# Minibinder mutations against a Biomphalaria fatty-acid binding domain protein

The target is a cytosolic fatty-acid binding domain-containing protein from Biomphalaria.

Target sequence: MAQAFAGVWKIQKIEGAEEYFNAIGHAEMAKDIANITEVEVQVVGKTVTTISKFEGKDNKVDIVVLDDTTEKEGPDGVKIVSKAYMDGATFRQEGSAGNDNWKVTRYIQDGASISEIIAKGTTLKITMVKA

Starting binder: DPSNMTLEEMKRAVRAGLAEVKRLEAPDDVYEALVVLYEQMLAAGTEEETRQAFIVAMQYIKQRIGVYRPKYARRVAAQ

In silico complex, binder last:
Amino acid sequence: MAQAFAGVWKIQKIEGAEEYFNAIGHAEMAKDIANITEVEVQVVGKTVTTISKFEGKDNKVDIVVLDDTTEKEGPDGVKIVSKAYMDGATFRQEGSAGNDNWKVTRYIQDGASISEIIAKGTTLKITMVKA
Amino acid sequence: DPSNMTLEEMKRAVRAGLAEVKRLEAPDDVYEALVVLYEQMLAAGTEEETRQAFIVAMQYIKQRIGVYRPKYARRVAAQ
């Protein structure tokens, strides 16, 4: 199920980034996401590892454990807590950072990986295709 | 500082992180995911690719030590 997201991807389209990152108080990140050159997703058991590769910056890793609580420290030191799971073929993640909540929905559509991230009444949508 | 490290220093640092994540009793698939990252570092074809793979592996290690170290300390204290 989660294996369908594994592979090396390139970003085809980003929608809503400026509004989303402004709303969550990290407006600078809209530029970072635009500079991603490649996304590698690895699935090992219930661990999903996402490696974002950038032009002119070091790679970044994000790790999620399915069916478990993931805790990490955000860029401002705020504790980020989330839970991720598979809803059939759809990946879902729900989390909090302080008083802020966000939801991620990810699915495959016509061979593309579609991610929808919702927070503070805004939606960031990312479309990726196999590299 | 990865810009000043030899390949052998990078290997040693990641191996030390593997050992620490295991000592902190991370789930097997979390540990094995780090092994995948380490093997990608060893298989990288250029010095820059190796450096980037190392940076990713160290970010993974730092995050996992932060997640599991508090649990280990709390469990020991509760005995």

All structures and binding effects described here are computed predictions, not measurements.

## Step 1: R to E at position 15, E to G at position 25

As far as predicted binding goes, this pair is beneficial. Neither binder position, 15 in helix 1 or 25 in a loop, touches the target steadily before or after, so contacts do not explain the gain. Both mutations carry forward.

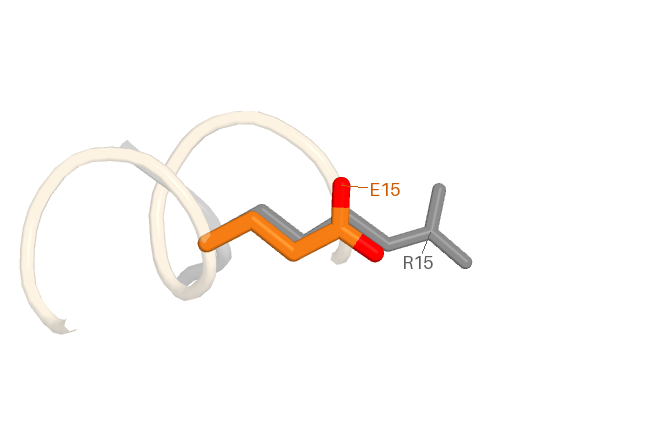
R to E at position 15, with no target residue near enough to draw; close-ups show old side chains gray, new ones orange and target residues blue. Only one of the repeated predictions is pictured each time, with dashes for its possible hydrogen bonds; a bond that most other predictions lack is treated as absent in the text.

## Step 2: D to E at position 29, R to L at position 51

In silico, these mutations should sharply lower affinity, and the binder finds no reliable placement. In the best design so far, helix 2's D29 hydrogen-bonds to the backbone of target K46 and T47, and helix 3's R51 forms a salt bridge with target D58. Glutamate may overreach, and leucine has no charge. Neither is kept.

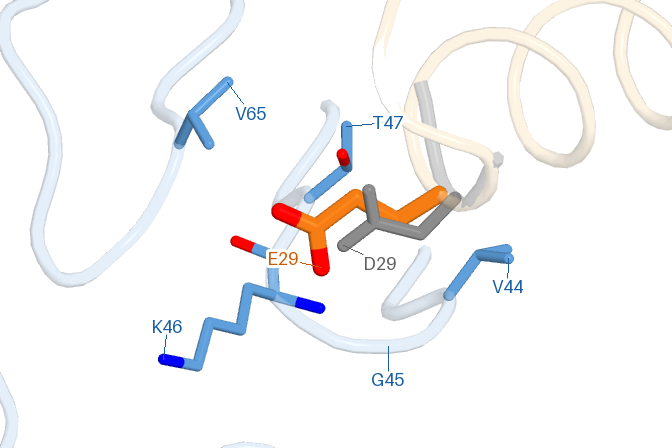
D to E at position 29, overlaid beside target V44, G45, K46 and T47.

## Step 3: I to K at position 55, Q to V at position 59

Bottom line: far poorer predicted binding, with docking uncertain. In helix 3, I55 rests against target D58, while Q59 hydrogen-bonds to the backbone of target N59 and V61. Lysine changes a compact packing group and valine's side chain cannot hydrogen-bond, but either could be responsible. Both are dropped.

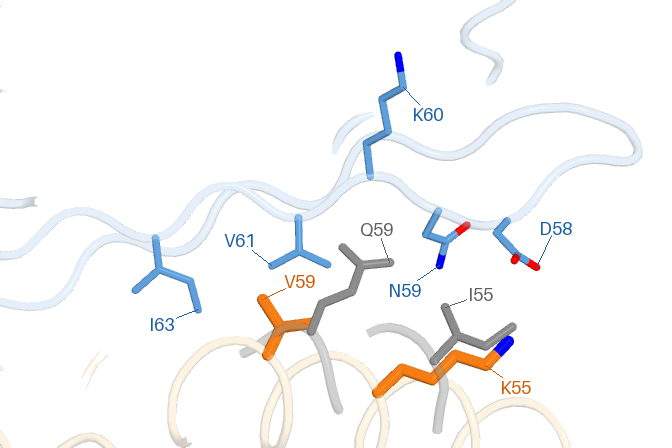
Q to V at position 59 and I to K at position 55, near target D58, N59 and V61.

## Step 4: A to Y at position 33, Q to K at position 52

For modelled binding, this pair is strongly detrimental and is discarded. No dependable complex emerges. Helix 2's small A33 fits against target V44 and T47, where tyrosine may be too bulky. Lysine may also fail to reproduce Q52's hydrogen bonds to target D58 and the N59 backbone.

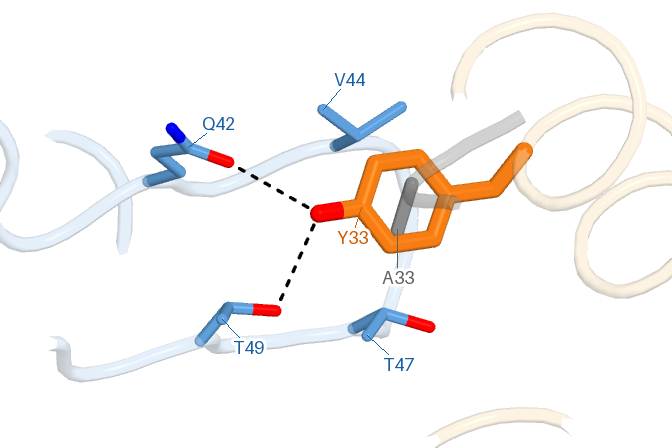
A to Y at position 33, near target V44 and T47.

## Step 5: R to K at position 51, Q to Y at position 59

In silico, affinity should fall steeply, with no convincing binding geometry. Lysine keeps the charge that R51 offers target D58 but has less reach, while tyrosine puts a large ring where Q59 meets the target backbone. The best design so far stands.

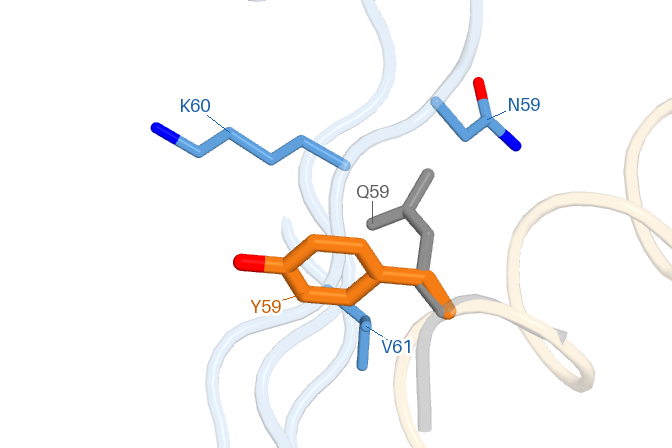
Q to Y at position 59, overlaid beside target N59, K60 and V61.

## Step 6: D to H at position 29, V to S at position 36

Bottom line: much poorer computed binding, so both are dropped. H29 merely leans on target K46, without aspartate's backbone hydrogen bonds. Binder position 36 only grazes the target either way. The binder shifts, gaining contacts with target T47 and V65 but losing those from Q40 to target E40 and Q52 to target N59.

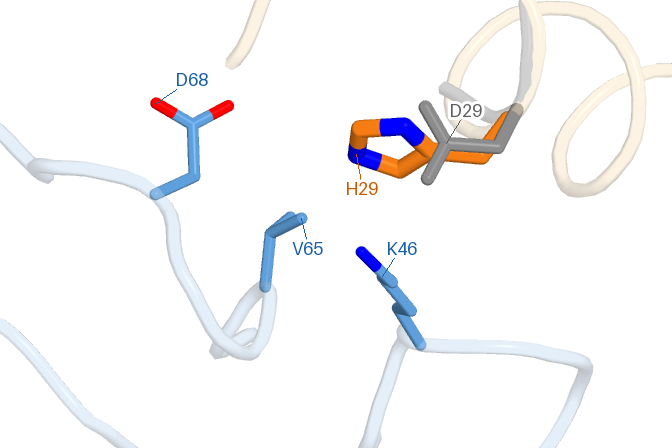
D to H at position 29, overlaid beside target K46, V65 and D68.

## Step 7: D to N at position 29, Q to D at position 40

Where predicted binding is concerned, these mutations are very detrimental. N29 hydrogen-bonds to target T47 but loses aspartate's backbone bonds. Helix 2's Q40 bonds to target E40 and Q42; D40 keeps only Q42 and brings a negative charge near E40, probably causing repulsion. Neither stays.

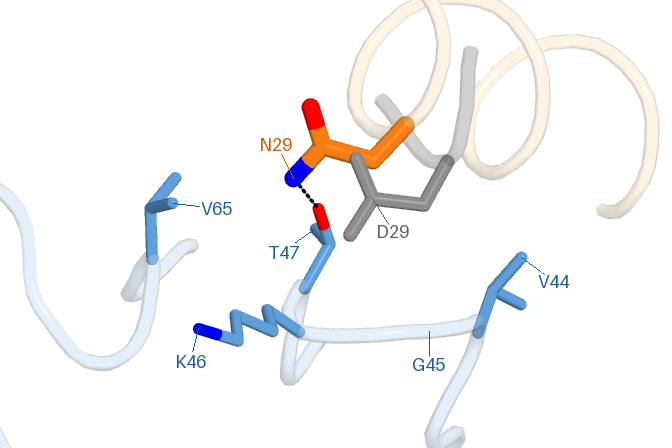
D to N at position 29, near target G45, K46 and T47.

## Step 8: R to M at position 51, Y to M at position 60

In silico, this pair should greatly weaken affinity, and it is set aside. The binder's placement becomes uncertain. Methionine cannot supply R51's salt bridge to target D58, a plausible cost, and it also replaces the Y60 ring that helix 3 lays against target I63.

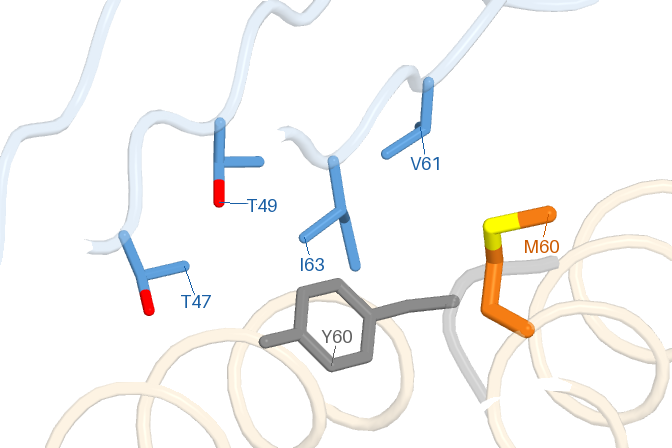
Y to M at position 60, near target T49, V61 and I63.

## Step 9: A to S at position 33, Q to H at position 59

Bottom line: far poorer expected binding and no trustworthy docking. Serine adds a polar hydroxyl where A33 meets target V44 and T47, and histidine's ring may fit poorly along target N59 and V61. Their effects cannot be separated, and both are dropped.

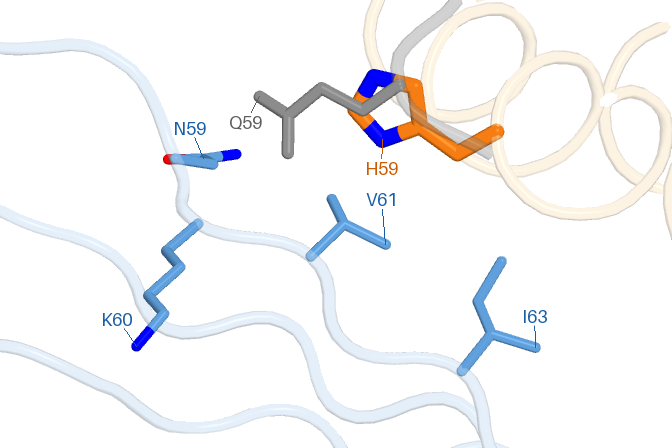
Q to H at position 59, near target N59, K60 and V61.

## Step 10: Q to R at position 40, R to M at position 64

As for predicted binding, this pair is beneficial and joins the best design so far. R40 trades glutamine's hydrogen bonds for a salt bridge with target E40. In helix 3, M64 settles against target I63, which R64 only brushes. Binder D29 and V30 gain hydrogen bonds to target T47, and Y60 reaches target T49. Charge pairing and nonpolar packing may both contribute.

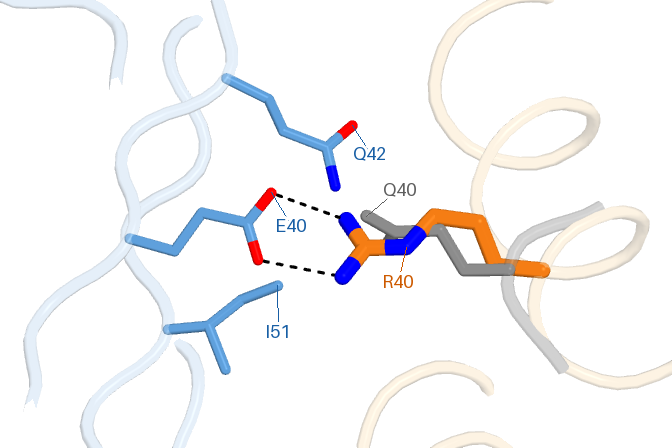
Q to R at position 40, near target E40, Q42 and I51.

## Step 11: Q to L at position 59, K to H at position 71

In silico, these mutations should cut affinity severely, leaving no reliable complex. Leucine cannot make Q59's hydrogen bonds. Helix 3's K71 forms a salt bridge with target D68 and bonds to the T69 backbone, roles that a shorter, mostly neutral histidine is unlikely to fill. Neither is kept.

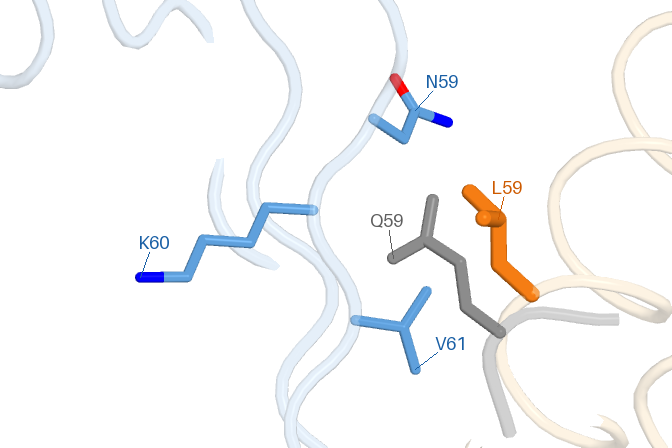
Q to L at position 59, near target N59, K60 and V61.

## Step 12: A to E at position 33, K to R at position 71

Bottom line: much poorer predicted binding, with the placement unresolved. Glutamate brings bulk and charge to A33's close fit against target V44 and T47. Arginine preserves K71's charge, making position 33 the likelier culprit, though this is not isolated. Both are discarded.

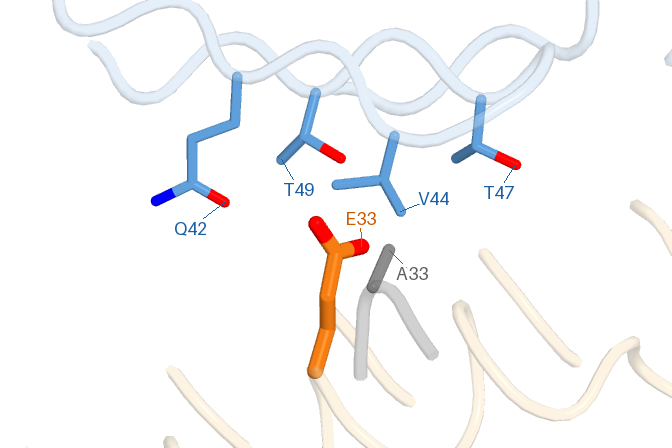
A to E at position 33, near target V44 and T47.

## Step 13: D to E at position 29, Q to E at position 63

For computed binding, the pair is strongly detrimental and is dropped. E29 keeps the backbone bond to target K46, but both it and binder V30 lose their bonds to target T47. In helix 3, E63 gains a salt bridge with target K72 but gives up glutamine's bonds to the target V61 and I63 backbone. The lost bonds apparently outweigh the new charge pair.

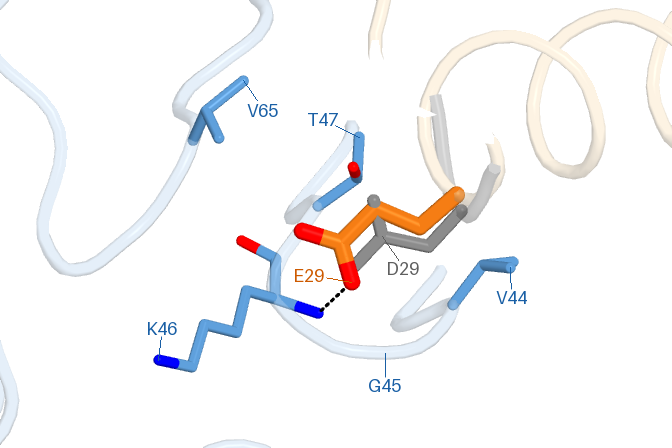
D to E at position 29, near target G45, K46 and T47.

## Step 14: V to I at position 56, Y to W at position 60

In silico, affinity should drop heavily, and no clear docking remains. Helix 3's V56 nestles against target I51 and V61, and Y60 against target T49 and I63. Enlarging both may crowd the target's strands. Neither mutation stays.

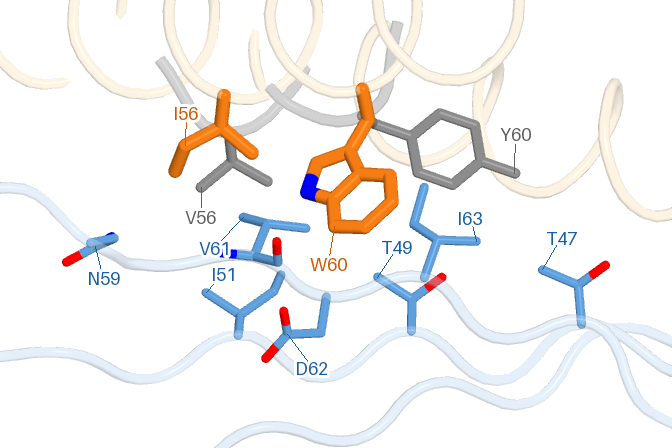
Y to W at position 60 and V to I at position 56, near target I51, V61 and I63.

## Step 15: D to S at position 1, E to A at position 47

Bottom line: predicted binding essentially unaffected. Neither the binder's first residue nor position 47 in helix 3 has a lasting target contact in either version. The best design so far is unchanged.

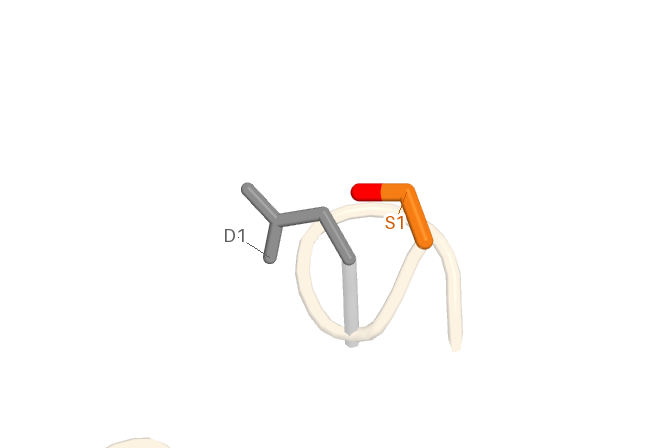
D to S at position 1, with no target residue near enough to draw.

## Step 16: R to N at position 40, Y to E at position 60

As far as modelled binding goes, these mutations are highly detrimental, leaving the complex in doubt. Asparagine cannot form R40's salt bridge with target E40, and glutamate puts a charge where Y60 meets target T49 and the nonpolar I63. Both are dropped.

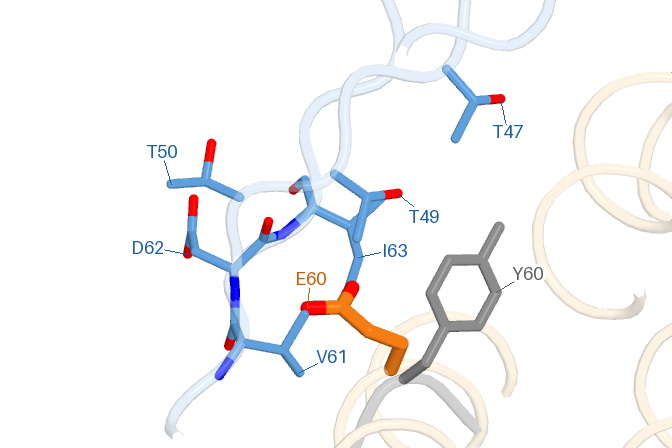
Y to E at position 60, overlaid beside target T49, V61 and I63.

## Step 17: E to D at position 32, Q to D at position 59

In silico, this pair should not appreciably alter affinity, and it is not adopted. Position 32 in helix 2 only skims target V44 either way. D59 still touches target V61 but loses glutamine's backbone bonds, and binder D29 loses its bond to target T47. Q59's bonds therefore look dispensable, and earlier failures involving that position may reflect side-chain shape or the accompanying mutations.

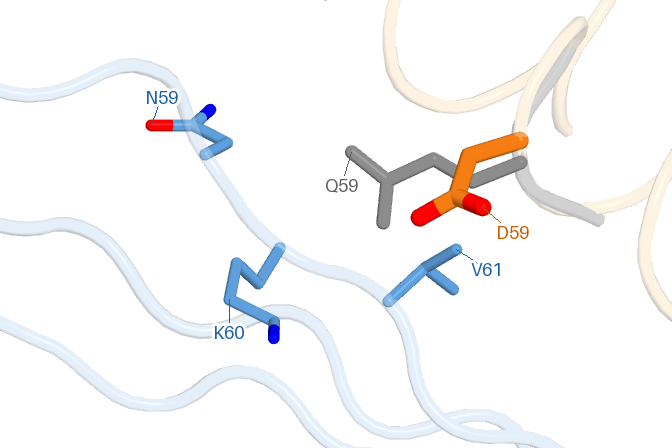
Q to D at position 59, near target N59, K60 and V61.

## Step 18: M to K at position 10, Y to G at position 60

Bottom line: improved predicted binding, and both mutations are kept. Position 10 in helix 1 has no steady target contact before or after. G60 gives up tyrosine's packing, only grazing target V61 and I63, and binder Q63 stops packing against I63. However, binder D29 gains a bond to the target T47 backbone, V30 meets target V65, and L37 meets target T49. Removing the ring may let helix 2 settle closer, though neither mutation is tested alone.

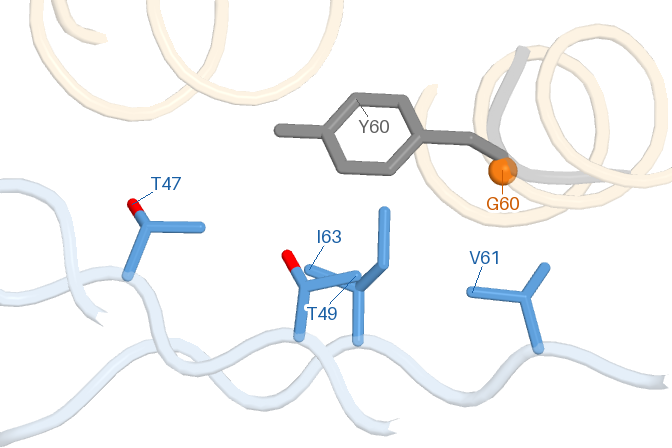
Y to G at position 60, near target T47, T49, V61 and I63.

## The final design

The overall best combines steps 1, 10 and 18. It is predicted to bind far better than the starting binder, with a confidently modelled interface.

Final binder: DPSNMTLEEKKRAVEAGLAEVKRLGAPDDVYEALVVLYERMLAAGTEEETRQAFIVAMQGIKQMIGVYRPKYARRVAAQ

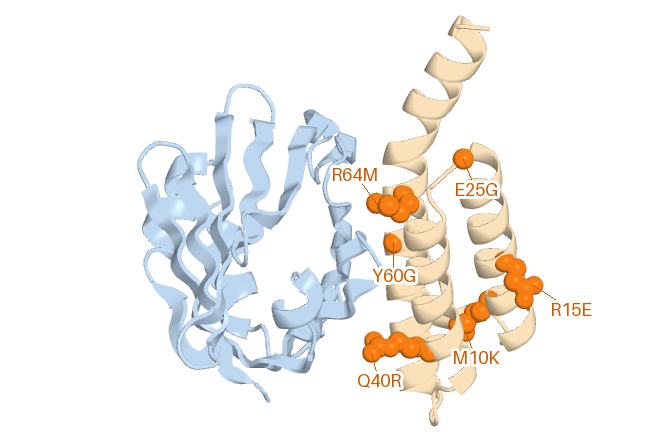
The final complex, with the target pale blue, the binder pale orange and side chains that differ from the start as orange spheres.

## What this target wants

The predictions favor binder helices 2 and 3 lying against the target's strands and adjoining loops. Because mutations come in pairs, individual preferences remain inferences.

On helix 2, they favor aspartate at 29 for the target K46 and T47 backbone, and alanine at 33 against target V44 and T47. Every variant replacing either fares far worse. Nonpolar V30 and L37 cover target V65 and T49, while arginine at 40 complements target E40.

On helix 3, positive R51 and K71 pair with target D58 and D68, and glutamines at 52 and 63 bond to the target backbone. Nonpolar V56 suits target I51 and V61, as M64 suits target I63. Position 59 accepts glutamine or aspartate, and position 60 does best in the design with glycine.

The predictions argue against added bulk at 33, 56 or 60, a negative charge facing target E40, and giving up the salt bridge to target D58.